The target is a sulfurtransferase from Bacteroidota.

Target sequence: MKFNRPLITAQELQQHIHQPDFILLDCTIDKVGQSLKEEELQLIPTSLFFDLEGKFSDHSSNLPHTMIDENTFTQEAKQLGINKNSILICYDRWGIYSSPRVWWMFKTMGHNEVYVLDGGLPEWKKNHFEIASDYSQPLKNGDFIAHFQKDWFADTQIMLNAIHDQSKTIIDARSEGRFNGSSPEPRKGLRSGHLPNSKHLFFENVLDDTTYKSKEDLKSIFEKLTKENQENIFSCGSGITASILALASTVAGYKNVKVYDGSWSEWGANENLPIEKNS

Starting minibinder sequence: MEPVTIEDFDEMINLAKQIYERVNPGAKSGKKKKLSPDDDLEFEKMLQEIRSLRNQAFEAFDIGADPSVLDELYRRAKEYYEKIKALAAS

All structures and binding effects described here are computed, not measured.

## Variant 1: I6E and E7D

In the starting design, the first template, binder Ile6 rests against target Pro186 and Arg187, and binder Glu7 hydrogen-bonds to the backbone of target Lys188. I6E with E7D can be thought of as roughly neutral for predicted binding, so the template stays.

Glu6 keeps both neighbours, adding a salt bridge to Arg187 and a backbone hydrogen bond to Pro186, while Asp7 still reaches Lys188. The cost of desolvating another charge may offset the gains.

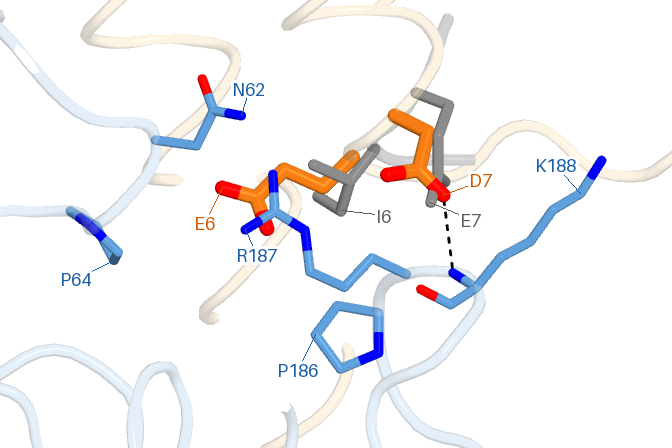
I6E and E7D, with old side chains in gray, new ones in orange, and target residues including Pro186, Arg187 and Lys188 in blue. Only one of the repeated predictions is pictured each time, with dashes for its possible hydrogen bonds; the text follows the consensus of the predictions, so the two can differ.

## Variant 2: F58G and A60G

On the binder's second helix, Phe58 contacts target Pro64, Pro186 and Arg187, and Ala60 contacts target Val32. Should the binder carry F58G and A60G, its affinity is predicted to fall sharply, and the pair is dropped.

The variant cannot be placed reliably on the target. Glycine removes nonpolar surface and tends to destabilize helices, and either effect could contribute.

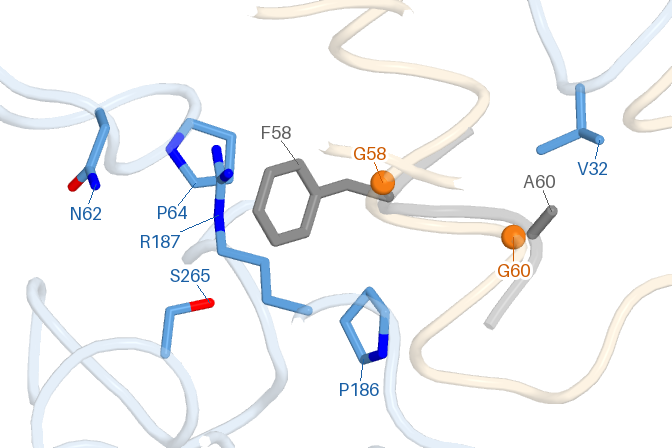
F58G and A60G laid onto the template's pose, near target Val32, Pro64, Pro186 and Arg187.

## Variant 3: N55H and Q56W

Binder Asn55, on the same helix, hydrogen-bonds to target Glu53 and His65. Its neighbour Gln56 lies along target Asp30, Lys31 and Val32 and bonds to the Gly33 backbone. Against the template, N55H with Q56W likely loses heavily on computed binding, and is discarded.

No dependable binding arrangement emerges. The larger rings may not fit where the amides made their hydrogen bonds.

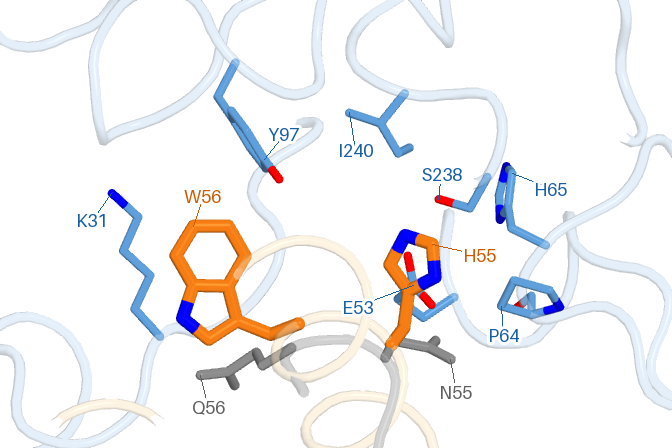
N55H and Q56W, with target Lys31, Glu53, His65 and Tyr97.

## Variant 4: S52Y and Q56E

Binder Ser52 hydrogen-bonds to target Glu53, a helical turn from where Gln56 meets the target's Asp30–Gly33 loop. S52Y with Q56E is worth a look because it is predicted to impair binding, and the template stands.

The binder adopts a different pose, with Tyr52 against target Glu176 and Glu56 bonded to target Ser183. Bulk beside Glu53, or negative charge beside Asp30, may disfavour the original placement.

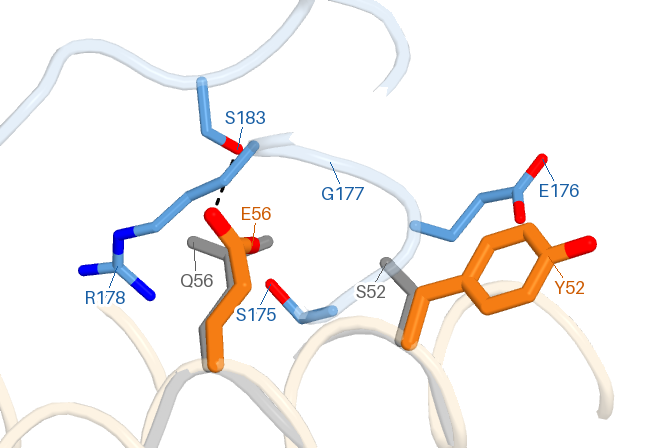
S52Y and Q56E, with the old binder laid onto the new pose, near target Glu176, Arg178 and Ser183.

## Variant 5: E7D and Q48N

Binder Glu7, in the first helix, bonds to the backbone of target Lys188; Gln48, in the second, bonds to the backbone of target Glu53 and touches Gly54. E7D with Q48N can be thought of as an upgrade to predicted binding, and this variant becomes the template.

Asp7 forms a salt bridge with target Arg187, and binder Ile6 gains a backbone hydrogen bond to target Pro186. Asn48 only grazes the target. A better-seated first helix could explain the gain, although E7D brings no evident benefit alongside I6E in variant 1.

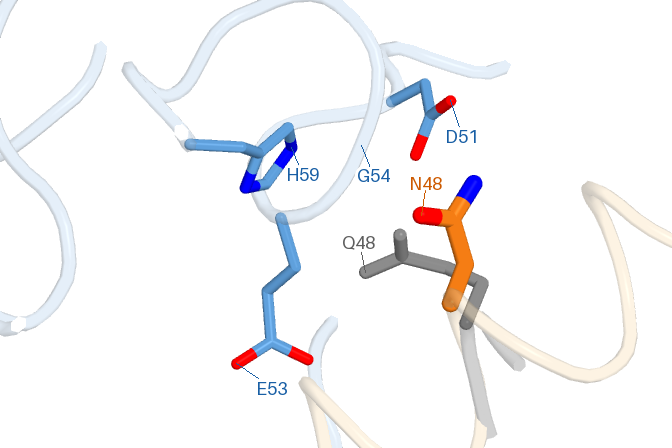
Q48N, with target Asp51, Glu53, Gly54 and His59.

## Variant 6: F58W and E59S

Binder Phe58 now lies against target Pro64, Pro186 and Ser238, while Glu59 hydrogen-bonds to Ser238 and touches target Ile240. Should the binder carry F58W and E59S, its affinity is expected to rise. Both mutations enter the template.

Trp58 keeps the phenylalanine's partners and also reaches target Arg187, Leu190 and Ser265, and Ser59 bonds to target Tyr97. The indole may fill its pocket better, and removing a charge beside Ile240 may also help; the variant does not separate these effects.

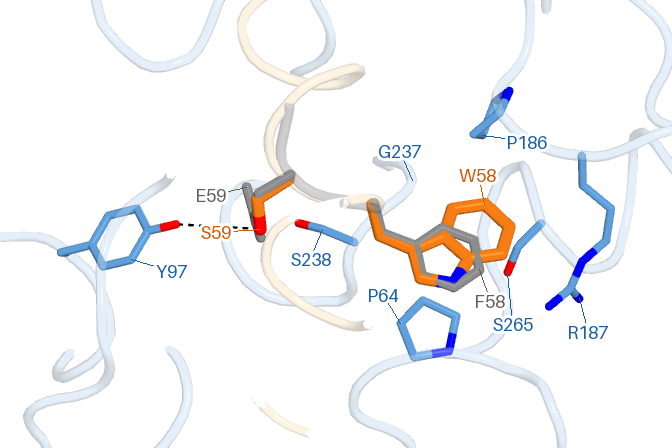
F58W and E59S, with target Pro64, Tyr97, Pro186, Ser238 and Ser265.

## Variant 7: A60Y and L73A

Binder Ala60 sits against target Val32, and Leu73, in the third helix, brushes target Gly33. Against the template, A60Y with L73A likely loses on modelled binding by a wide margin, and is not kept.

Tyr60 still meets Val32 and Ala73 just reaches it, but binder Gln56 loses its bond to Gly33. Tyrosine may crowd this target loop, or shortening Leu73 may loosen the binder's helical bundle.

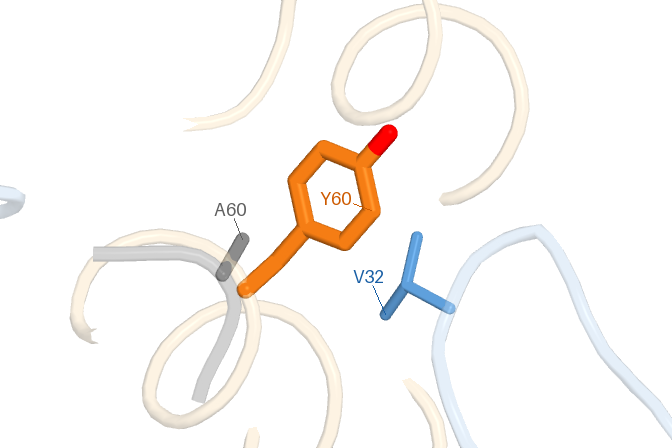
A60Y, with target Val32.

## Variant 8: K17S and F61W

Binder Lys17, in the first helix, bonds to the backbone of target His59. Phe61, in the second, nestles among target Arg178, Pro184, Glu185 and Pro186. K17S with F61W merits attention because it weakens predicted binding, so neither is retained.

Ser17 has no lasting target contact. Trp61 occupies the same site with new hydrogen bonds, but binder Asp62 no longer rests on target Ser238. Either the lost lysine bond or the larger ring could be responsible.

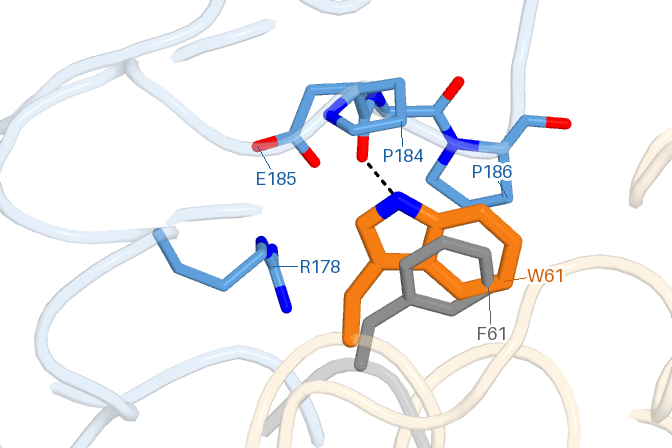
F61W, with target Arg178, Pro184, Glu185 and Pro186.

## Variant 9: S52G and G64Y

Binder Ser52 bonds to target Glu53, while Gly64, in the loop after the second helix, skims target Ser175. S52G with G64Y can be thought of as a downgrade to predicted binding, and the template is unchanged.

Gly52 loses the hydrogen bond, and Tyr64 finds no stable partner. The missing bond is a plausible cause, though the binder's loop may also need glycine's flexibility.

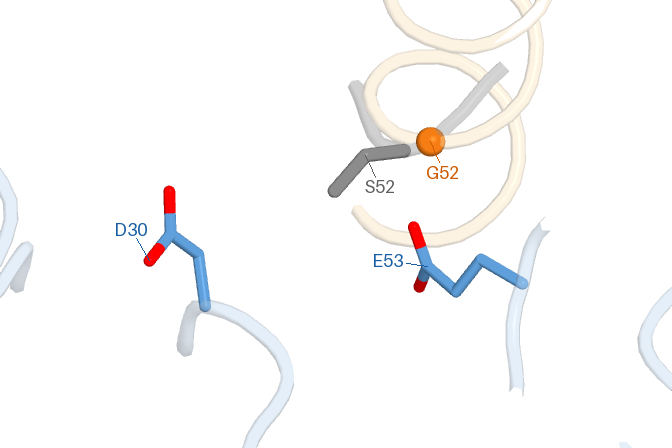
S52G, with target Asp30 and Glu53.

## Variant 10: D10G and N48Q

Binder Asp10, in the first helix, forms a salt bridge with target Arg187, and Asn48 lightly contacts target Gly54. Should the binder carry D10G and N48Q, its affinity is predicted to hold about steady, so the template stays.

Gly10 gives up the salt bridge, while Gln48 recovers its bond to the backbone of target Glu53. The changes may cancel, or both may matter little.

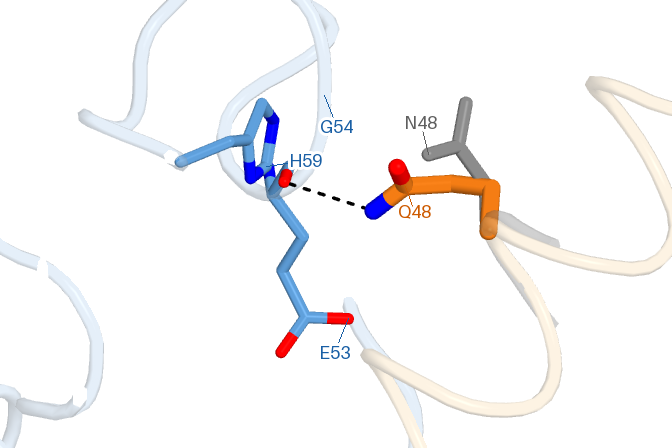
N48Q, with target Glu53, Gly54 and His59.

## Variant 11: I6A and D10I

Binder Ile6 contacts target Pro186 and Arg187, and Asp10 pairs with that same arginine. Against the template, I6A with D10I likely ties on computed binding, and is not adopted.

Ala6 keeps the backbone bond to Pro186, and Ile10 lies against target Asn62 and Arg187. With variant 10, this suggests that the Asp10 salt bridge is dispensable, perhaps because binder Asp7 also engages Arg187.

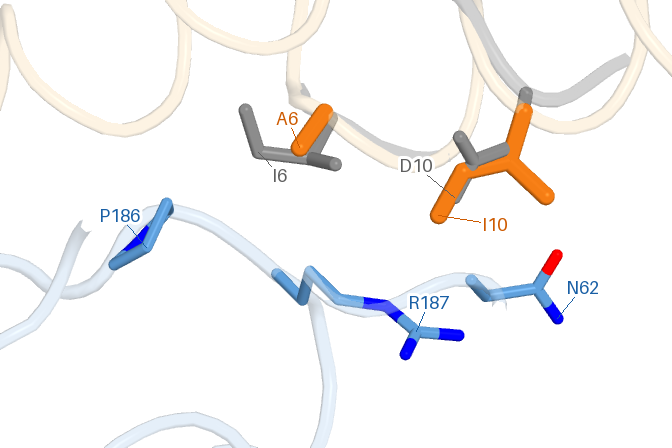
I6A and D10I, with target Asn62, Pro186 and Arg187.

## Variant 12: I63K and V69F

Binder Ile63, ending the second helix, touches target Val32 and Phe203; Val69, in the third, only just reaches Val32. I63K with V69F is worth noting because it impairs modelled binding, and the pair is set aside.

Lys63 keeps Phe203 and forms a salt bridge with target Glu204, but leaves Val32, which Phe69 now contacts. The ion pair may not repay the cost of a charge beside nonpolar residues, or Phe69 may be too bulky.

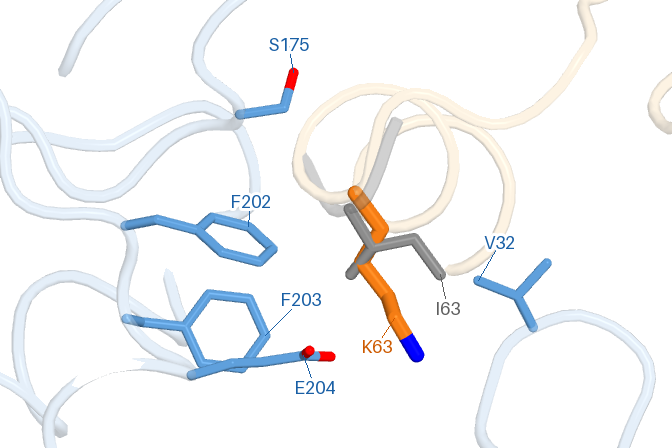
I63K, with target Val32, Phe203 and Glu204.

## Variant 13: D10I and S59F

Binder Asp10 pairs with target Arg187, and binder Ser59 hydrogen-bonds to target Tyr97. D10I with S59F can be thought of as an upgrade to predicted binding, and both join the template.

Ile10 touches target Asn62, while Phe59 settles among target Val32, Tyr97, Phe203, Ser238, Ile240 and Thr241. Filling this largely hydrophobic pocket plausibly outweighs the lost polar contacts. The tie in variant 11, which also contains D10I, fits that reading, but neither mutation is tested alone.

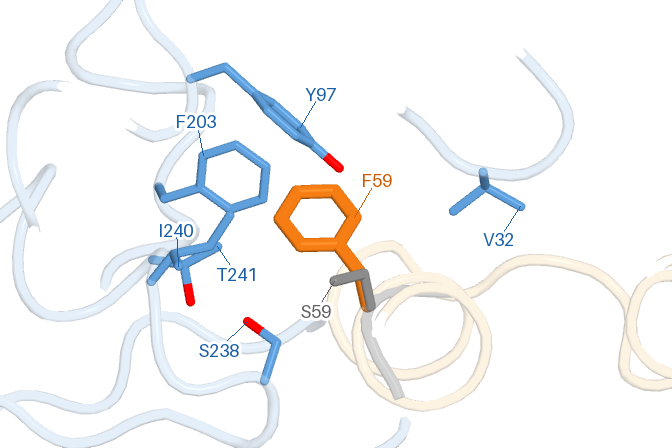
S59F, with target Val32, Tyr97, Phe203, Ser238, Ile240 and Thr241.

## Variant 14: K17Q and F61Y

Binder Lys17 bonds to the backbone of target His59, and Phe61 lies against target Arg178 and Pro184–Pro186. Should the binder carry K17Q and F61Y, its expected affinity holds roughly steady, and the template remains.

Gln17 loses the bond, while Tyr61 preserves the ring's contacts. Since losing the lysine is tolerated here, tryptophan's bulk becomes the likelier explanation for variant 8, although the templates differ.

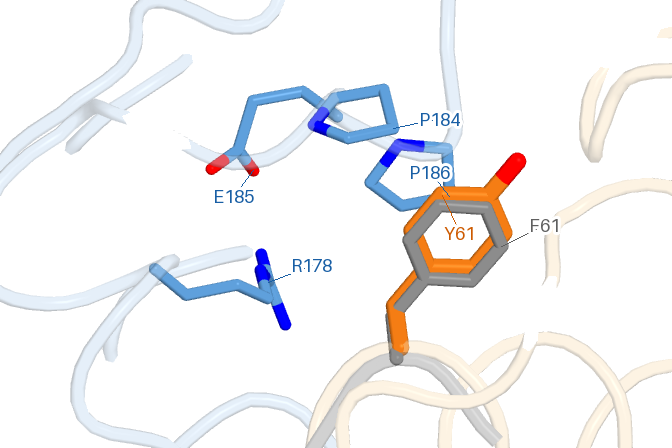
F61Y, with target Arg178, Pro184, Glu185 and Pro186.

## The final design and the target's preferences

The best design overall is variant 13, carrying E7D, D10I, Q48N, F58W and E59F relative to the start. Its predicted binding is far better than the starting design's, and its interface is modelled with confidence.

Final sequence: MEPVTIDDFIEMINLAKQIYERVNPGAKSGKKKKLSPDDDLEFEKMLNEIRSLRNQAWFAFDIGADPSVLDELYRRAKEYYEKIKALAAS

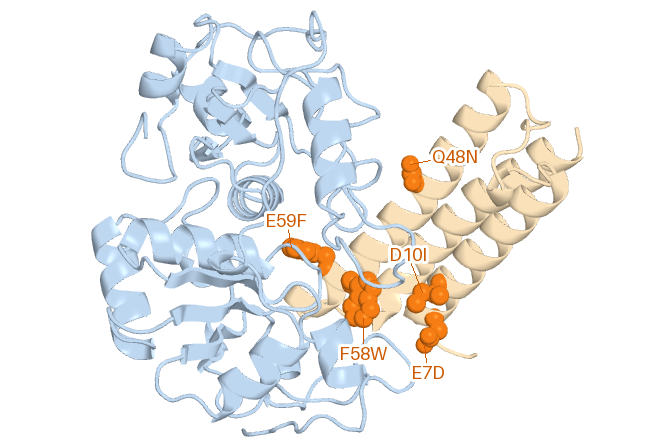
The final complex, with the target in pale blue, the binder in pale orange, and side chains that differ from the start as orange spheres.

The predictions favour an interface carried by aromatic residues on the binder's second helix: tryptophan at 58 against target Pro64 and Pro186, phenylalanine at 59 among target Tyr97, Phe203 and Ile240, and phenylalanine or tyrosine at 61 along target Pro184–Pro186. Compact polar residues surround them. Binder Ser52 and Asn55 bond to target Glu53, Gln56 bonds to target Gly33, and Asp62, which is never varied, pairs with target Arg178. On the first helix, Asp7 engages target Arg187, while binder positions 6, 10 and 17 appear more tolerant.

Because the mutations come in pairs, cautions about single positions remain inferences. The predictions favour keeping alanine at 60 and a nonpolar residue at 63. They argue against glycine in the second helix, bulky rings at 52, 55, 56 or 60, and tryptophan at 61.